Engineer: The target is small ribosomal subunit protein bS18 from Candidatus Bipolaricaulota.

Target sequence: MGRRRSNRCAACEGEIDLDYKQYNKLKQFTNRSGKILPRRATKLCEKHQRKAAEAIKSARYLGLLPYGDEHGSPWK

Starting antibody Fv: VH: QVQLVQSGAEVKKPGSSVKVSCKASGGSISDYSIHWVRQAPGQGLEWMGIIIPIRGYTYYNQRFKGRVTITADESTSTAYMELSSLRSEDTAVYYCARIELGYFFGNFFDVWGQGTLVTVSS VL: DIVMTQTPLSLSVTPGQPASISCRSSQSLYLAGGKYSLHWYLQKPGQSPQLLIYEASNRFSGVPDRFSGSGSGTDFTLKISRVEAEDVGVYYCMQNINWLITFGQGTKLEIK

In silico complex, binder last:
Amino acid sequence: MGRRRSNRCAACEGEIDLDYKQYNKLKQFTNRSGKILPRRATKLCEKHQRKAAEAIKSARYLGLLPYGDEHGSPWK
Amino acid sequence: QVQLVQSGAEVKKPGSSVKVSCKASGGSISDYSIHWVRQAPGQGLEWMGIIIPIRGYTYYNQRFKGRVTITADESTSTAYMELSSLRSEDTAVYYCARIELGYFFGNFFDVWGQGTLVTVSS
Amino acid sequence: DIVMTQTPLSLSVTPGQPASISCRSSQSLYLAGGKYSLHWYLQKPGQSPQLLIYEASNRFSGVPDRFSGSGSGTDFTLKISRVEAEDVGVYYCMQNINWLITFGQGTKLEIK
């Protein structure tokens, strides 16, 4: 089983808790329009990618992060 | 300009409850989270909890173990904090403060209320 | 809990002289894109806190340019290039990385 030497999952290393309360950190897993980035860009393992997506969706519901189709949204 | 105006000082007996109000003048609370922070005499600042009024969502510092309840009334642009089972250690100035919601805004308090002194004594 | 440690806890400064306040966190406050969840507040005597610096280095609206913030990771500094009488009060650093918000102990600045 091969792994990429330079692409370690930050959540596996304990460097981030994938939780909606850390929405400011979760922004790194979205593009500017608020869409969730693919695993290639997030560098998260499959388990943590799903957990990040769940946390981002919770943050969206609370108004902390934009939904992916709301560029320039009423967030302002 | 927006101001957060709090209710007046209160003197309470141990075991009772206090409810402090925080009214936003000149604006709505819908775009903000409202937080409560207290400061005991001669001490630093202690965060108590948050409400996101648009969703009715609350989250509390576990240190208070269910003694704190934060509510909001969007129609009056007012948030409330109730602290129950008061002890002498709860004597403090209680502040409300706001953080603007949104992707492009920081996670800092931009406006604070003037503070409400709550004194708990026998 | 993230512990925020300020030094010094008290500072007495001759007007016109510089002042420097350190804030150290027990964990990294790094968010993303070079930003840190570290903010500085001033509580003047008898007043509520007011924001000075947000995200380590950005002056809030209306804050004089003699105030500056710097630092990264776990170590942050607030500097006042020339202290004025109106700068008297208690300075607090604050972190808000996960909503369990914590503050430093405060640094009391006085004029001598």

Analyst: None of these binders has been made or assayed, so every structure and outcome is a prediction.

Engineer: With each chain numbered sequentially, the first mutant is heavy p.Phe105Arg + light p.Ile97Glu, in CDR-H3 and CDR-L3. How does it fare?

Analyst: It scores about level with the start, which remains the working design. Light Ile97 rests against target Lys25, and glutamate keeps that contact while adding a salt bridge. Heavy Phe105 only grazes target Asn24 and Lys27, and arginine finds no lasting partner. Elsewhere, heavy Ile52 picks up target Leu62 and heavy Phe104 picks up target Trp75. The edits may offset each other, or neither may matter much.

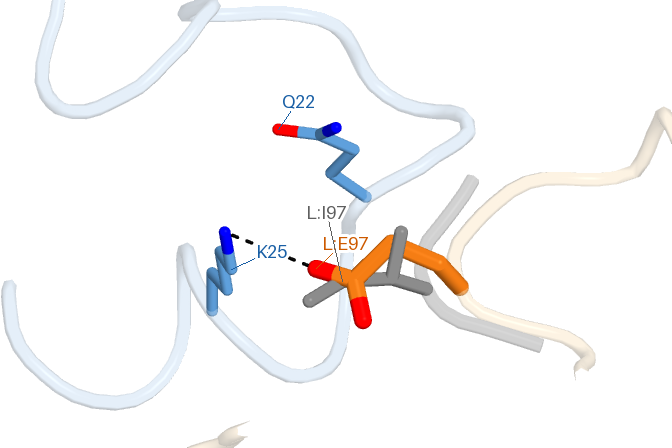
Light p.Ile97Glu beside target Gln22 and Lys25, with the old side chain gray, the new one orange and the target's residues blue. These views use one predicted model apiece and draw its polar contacts as dashes; the description keeps to bonds found in a majority of the models.

Engineer: What about light p.Trp99Asp, in CDR-L3?

Analyst: That mutant is inferior by the score and is set aside. The tryptophan lies against target Tyr20, Lys21, Tyr23 and Leu64, whereas with aspartate the antibody cannot be placed reliably. A small, charged side chain probably suits this largely nonpolar patch poorly.

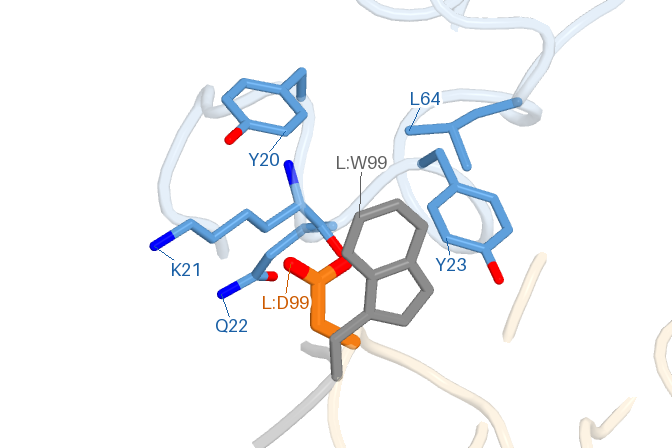
Light p.Trp99Asp with target Tyr20, Lys21, Gln22, Tyr23 and Leu64.

Engineer: And heavy p.Tyr103Lys, in CDR-H3?

Analyst: It scores far above the start and becomes the working design. The tyrosine contacts target Lys27 and Pro66, with a hydrogen bond from its backbone to Lys27. Lysine only brushes those two and target Leu64, but the antibody shifts position. Heavy Gly102 now makes a backbone-to-backbone hydrogen bond with target Gly63, heavy Leu101 settles against that same glycine, and heavy Ile52 reaches target Leu62. Heavy Asn107 gives up target Asn24, and light Trp99 gives up target Tyr23. The gain plausibly comes from the new seating, which losing the bulky ring may allow.

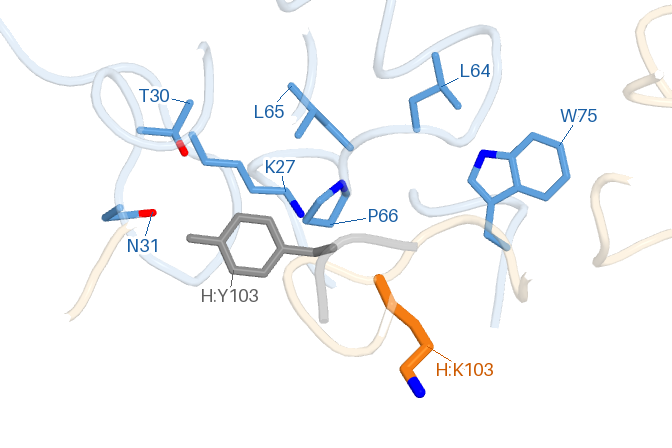
Heavy p.Tyr103Lys among target residues including Lys27, Leu64 and Pro66.

Engineer: How does heavy p.Asp31Gly + light p.Leu31Ile do, in CDR-H1 and CDR-L1?

Analyst: The pair is superior by the score, so both edits join the working design. Heavy position 31 just skims target Trp75 before and after, and light position 31 sits against target Asn24 and Lys27 with either side chain. Glycine removes a charge and frees the backbone, while isoleucine branches closer to the main chain than leucine. The contacts do not explain the gain, and neither edit can be credited alone.

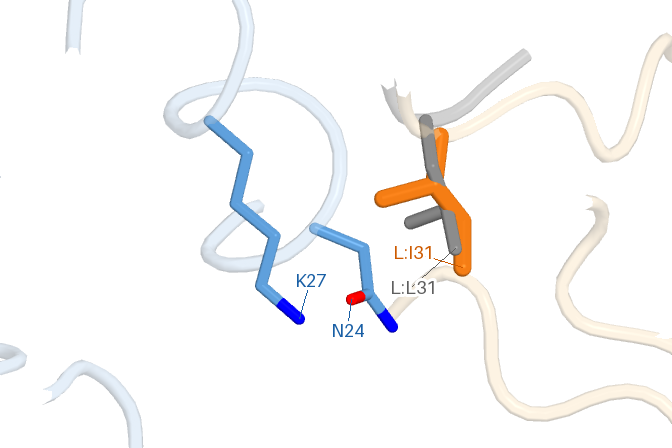
Light p.Leu31Ile next to target Asn24 and Lys27.

Engineer: What happens with heavy p.Arg55Ile, in CDR-H2?

Analyst: It scores far below the working design. Arginine lies along target Tyr61 and Leu62 and hydrogen-bonds to the Tyr61 backbone. The mutant has no dependable placement, perhaps because isoleucine is shorter and its side chain cannot donate that bond.

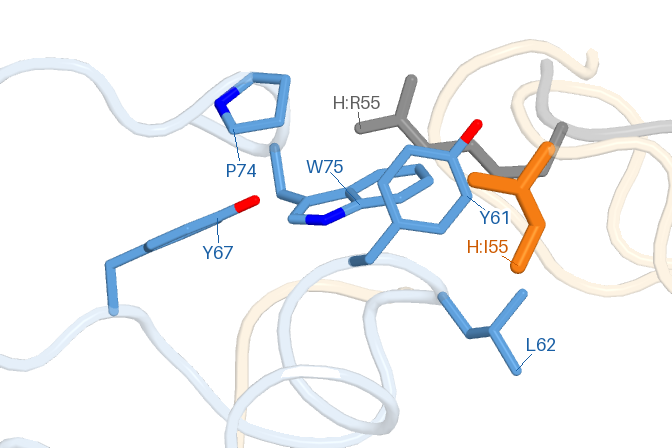
Heavy p.Arg55Ile laid onto the earlier design's pose, near target Tyr61, Leu62 and Trp75.

Engineer: Back in CDR-H3, what does heavy p.Leu101Lys do?

Analyst: By the score it is far inferior, so leucine stays. Both side chains contact target Gly63 and Trp75, but the mutant loses the hydrogen bond from light Ser37 to target Asn24. So small a change in contacts hardly explains the drop. One possibility is the cost of partly burying a charge where leucine offers a nonpolar surface.

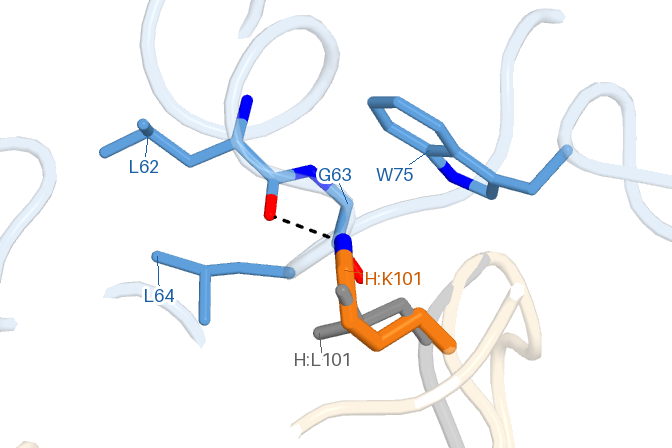
Heavy p.Leu101Lys with target Leu62, Gly63, Leu64 and Trp75.

Engineer: Take heavy p.Ile54Leu + heavy p.Arg55Trp, neighbors in CDR-H2. What is the result?

Analyst: Together they score far below the working design. Heavy Ile54 normally touches target Trp75, while heavy Arg55 holds target Tyr61 and Leu62. With both replaced, no trustworthy arrangement emerges. Losing the arginine could be enough to account for this, though the leucine's share cannot be separated.

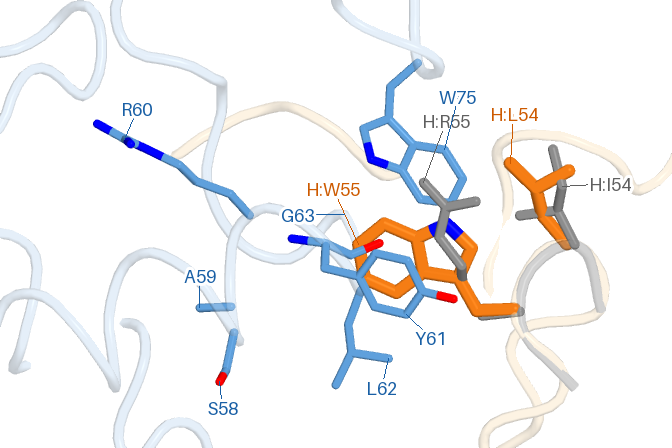
Heavy p.Ile54Leu + heavy p.Arg55Trp laid onto the earlier design's pose, near target Tyr61, Leu62 and Trp75.

Engineer: How about heavy p.Arg55Met?

Analyst: This mutant is far inferior by the score. Arginine's contacts with target Tyr61 and Leu62 give way to an uncertain pose. Methionine is long and flexible but has neither a positive charge nor a side-chain donor, which suggests that reach and packing are insufficient here.

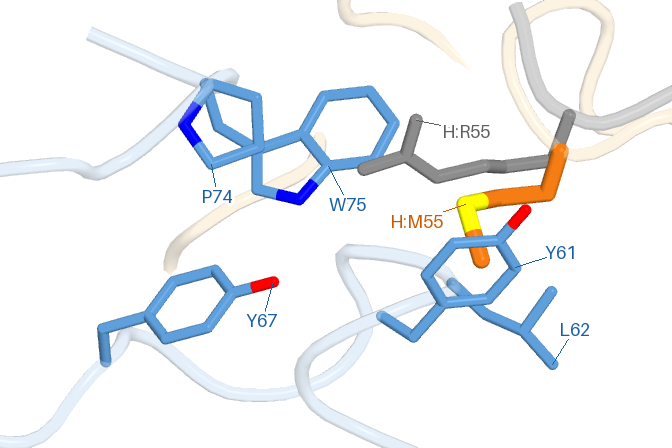
Heavy p.Arg55Met superimposed on the earlier design's pose, with target Tyr61, Leu62 and Trp75.

Engineer: And heavy p.Arg55Ile + heavy p.Asn107Gln, which spans CDR-H2 and CDR-H3?

Analyst: The combination scores far below the working design. Before the edits, heavy Asn107 hydrogen-bonds to target Lys27 and heavy Arg55 to the backbone of target Tyr61. Afterward, the complex is too uncertain to assign contacts. The isoleucine edit alone already causes a large drop, so all this shows about the longer amide is that it brings no rescue.

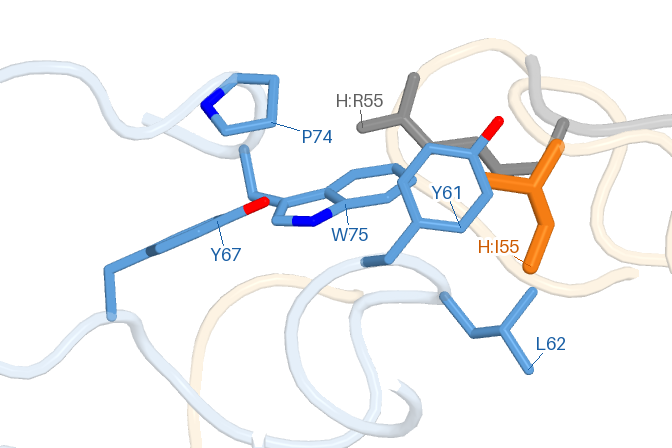
Heavy p.Arg55Ile from the paired mutant, laid onto the earlier design's pose near target Tyr61 and Leu62.

Engineer: What does reversing the charge with heavy p.Arg55Glu give?

Analyst: A far inferior mutant by the score. Glutamate still lies against target Tyr61 and Leu62 and even hydrogen-bonds to Tyr61. Arginine's bond, however, goes specifically to the backbone. A carboxylate cannot donate to a backbone carbonyl as arginine can, so the kind of bond, or the charge itself, probably matters.

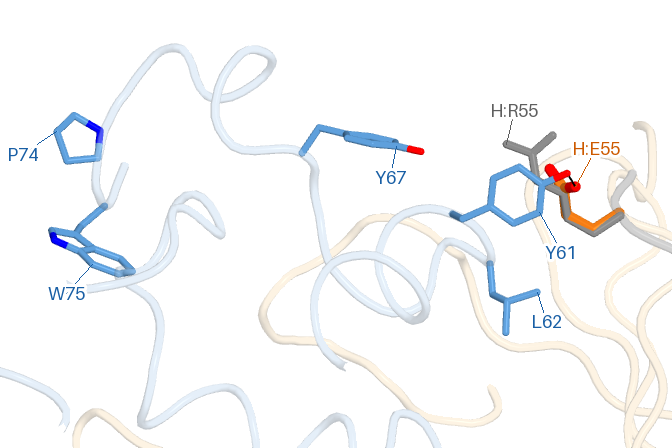
Heavy p.Arg55Glu with target Tyr61, Leu62, Tyr67, Pro74 and Trp75.

Engineer: Where does heavy p.Phe104Pro, in CDR-H3, land?

Analyst: It scores below the working design. Phenylalanine spreads across target Lys27, Asn31, Arg32 and Pro66, and its backbone hydrogen-bonds to Lys27. Proline keeps that bond but packs only against target Pro66, and heavy Phe105 loses target Arg32. The smaller ring apparently covers too little of this surface.

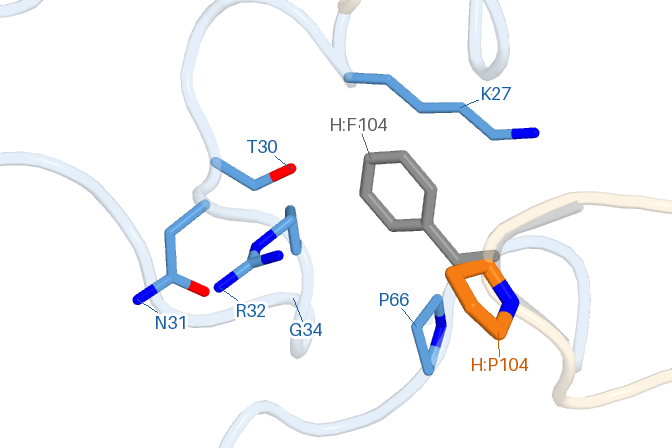
Heavy p.Phe104Pro near target Lys27, Asn31, Arg32 and Pro66.

Engineer: And heavy p.Phe104Asp, at the same position?

Analyst: Aspartate is far inferior by the score. The backbone bond to target Lys27 survives, but all of the ring's packing disappears, along with the contact between heavy Phe105 and target Arg32. No salt bridge forms despite the nearby positive charges. Lysine and arginine also have long nonpolar stems, which may be why a ring suits this patch.

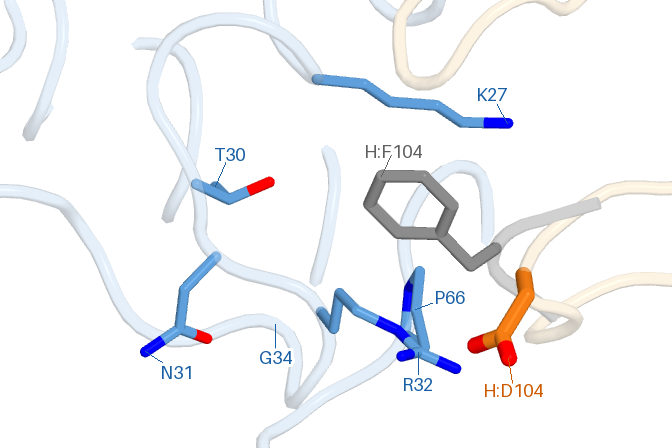
Heavy p.Phe104Asp beside target Lys27, Asn31, Arg32 and Pro66.

Engineer: How does heavy p.Arg55Leu compare?

Analyst: It scores far below the working design, and arginine stays. No credible pose replaces the one in which arginine meets target Tyr61 and Leu62. Leucine offers hydrophobic bulk, but like isoleucine and methionine it lacks the charged, hydrogen-bonding tip that this site seems to need.

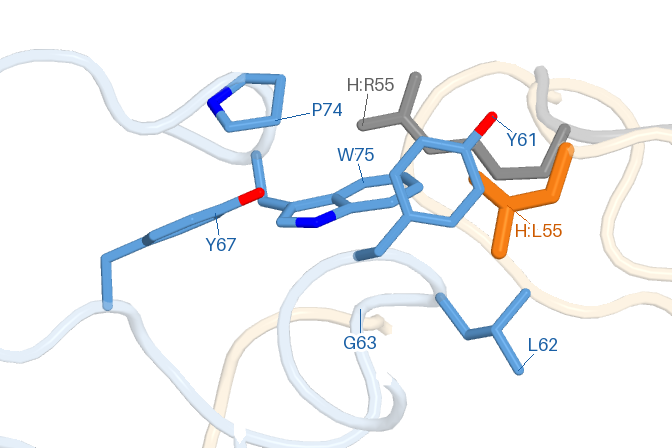
Heavy p.Arg55Leu laid onto the earlier design's pose, near target Tyr61, Leu62 and Gly63.

Engineer: What about heavy p.Phe104Asn?

Analyst: By the score, it is far inferior. Asparagine keeps no consistent hold on the target, losing both the ring's packing and the backbone bond to target Lys27. Heavy Ile52, Leu101 and Phe105 also lose target Leu62, Gly63 and Arg32, respectively. New contacts from heavy Phe105 to target Lys27 and from light Ala32 to target Gln28 evidently do not compensate. Since asparagine is neutral, the missing ring looks like the common problem at this position.

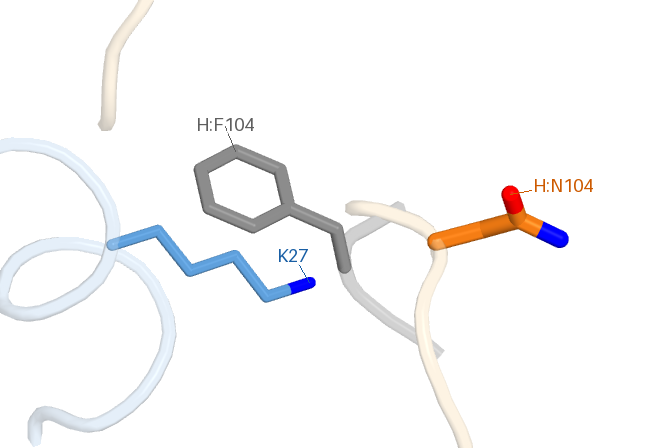
Heavy p.Phe104Asn beside target Lys27, with the old binder laid onto the new pose.

Engineer: How does heavy p.Leu101His turn out?

Analyst: It scores below the working design and is not kept. Histidine trades leucine's partners, target Gly63 and Trp75, for target Tyr23 and Leu64. Heavy Ile52 gains target Leu64, but heavy Phe104 loses target Pro66, heavy Phe105 loses target Arg32, and light Ser37 loses its bond to target Asn24. As with lysine, a more polar side chain here seems to disturb the fit farther away.

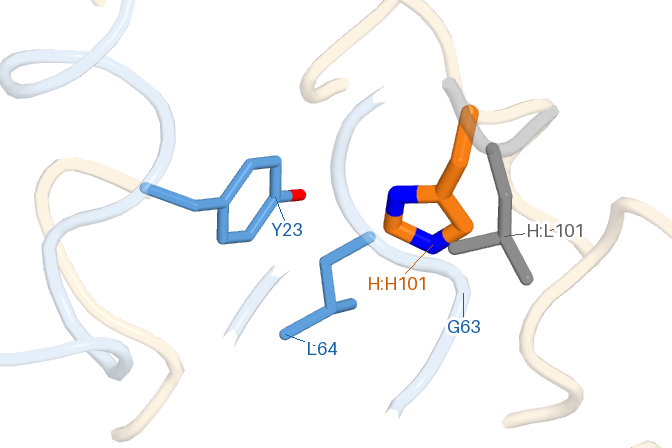
Heavy p.Leu101His with target Tyr23, Gly63 and Leu64, the old binder laid onto the new pose.

Engineer: And light p.Trp99Ile, in CDR-L3?

Analyst: This mutant is superior by the score and becomes the working design. Tryptophan covers target Tyr20, Lys21 and Leu64. Isoleucine touches only Lys21, but adds a backbone-to-backbone hydrogen bond with it, while heavy Ile52 takes up target Leu64. A more compact side chain may let the main chains approach. Given the aspartate result on the starting design, it probably also needs to stay nonpolar.

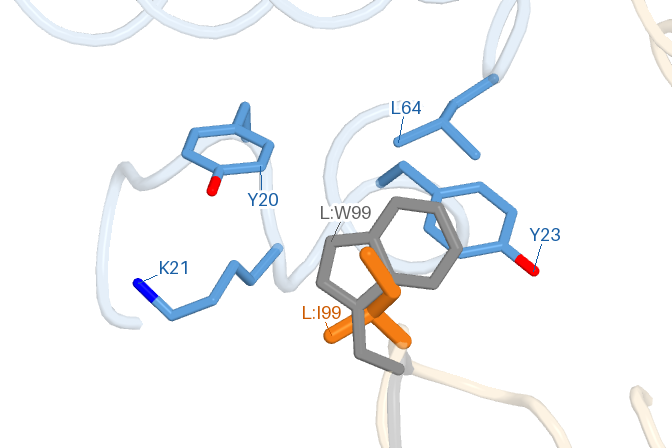
Light p.Trp99Ile with target Tyr20, Lys21, Tyr23 and Leu64.

Engineer: Which design is best overall?

Analyst: The one carrying heavy p.Asp31Gly + heavy p.Tyr103Lys + light p.Leu31Ile + light p.Trp99Ile. It scores far above the start, and its interface is predicted with confidence.

Final sequence: VH: QVQLVQSGAEVKKPGSSVKVSCKASGGSISGYSIHWVRQAPGQGLEWMGIIIPIRGYTYYNQRFKGRVTITADESTSTAYMELSSLRSEDTAVYYCARIELGKFFGNFFDVWGQGTLVTVSS VL: DIVMTQTPLSLSVTPGQPASISCRSSQSLYIAGGKYSLHWYLQKPGQSPQLLIYEASNRFSGVPDRFSGSGSGTDFTLKISRVEAEDVGVYYCMQNINILITFGQGTKLEIK

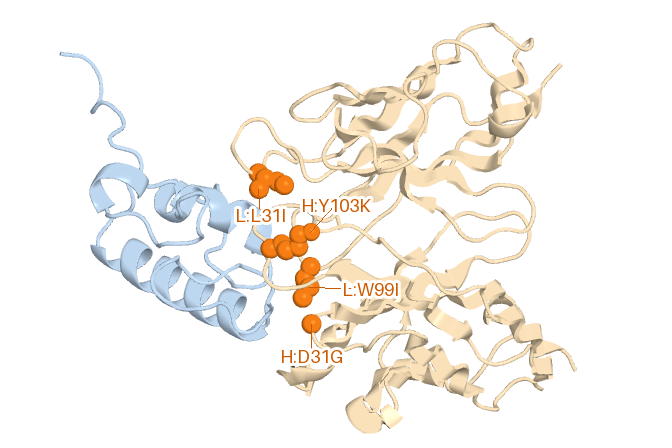
The whole final complex, with the target pale blue, the binder pale orange and the side chains that differ from the start as orange spheres.

Engineer: So what does this target want from a binder?

Analyst: On the heavy chain, the predictions favor arginine at 55 to bond with the backbone of target Tyr61, nonpolar leucine at 101 against target Gly63 and Trp75, and phenylalanine at 104 across target Lys27, Asn31, Arg32 and Pro66. They prefer lysine to tyrosine at heavy 103, in a pose where heavy Gly102 bonds to target Gly63. Heavy Ile52, Tyr57 and Tyr59 add packing around target Tyr20, Lys21, Leu62 and Leu64, though no mutant probes them.

On the light chain, they favor compact, nonpolar isoleucine at 99, with the CDR-L3 backbone hydrogen-bonding to target Lys21, Tyr23 and Asn24. They disfavor aspartate at light 99, hydrophobic or acidic replacements at heavy 55, lysine or histidine at heavy 101, and proline or small polar residues at heavy 104.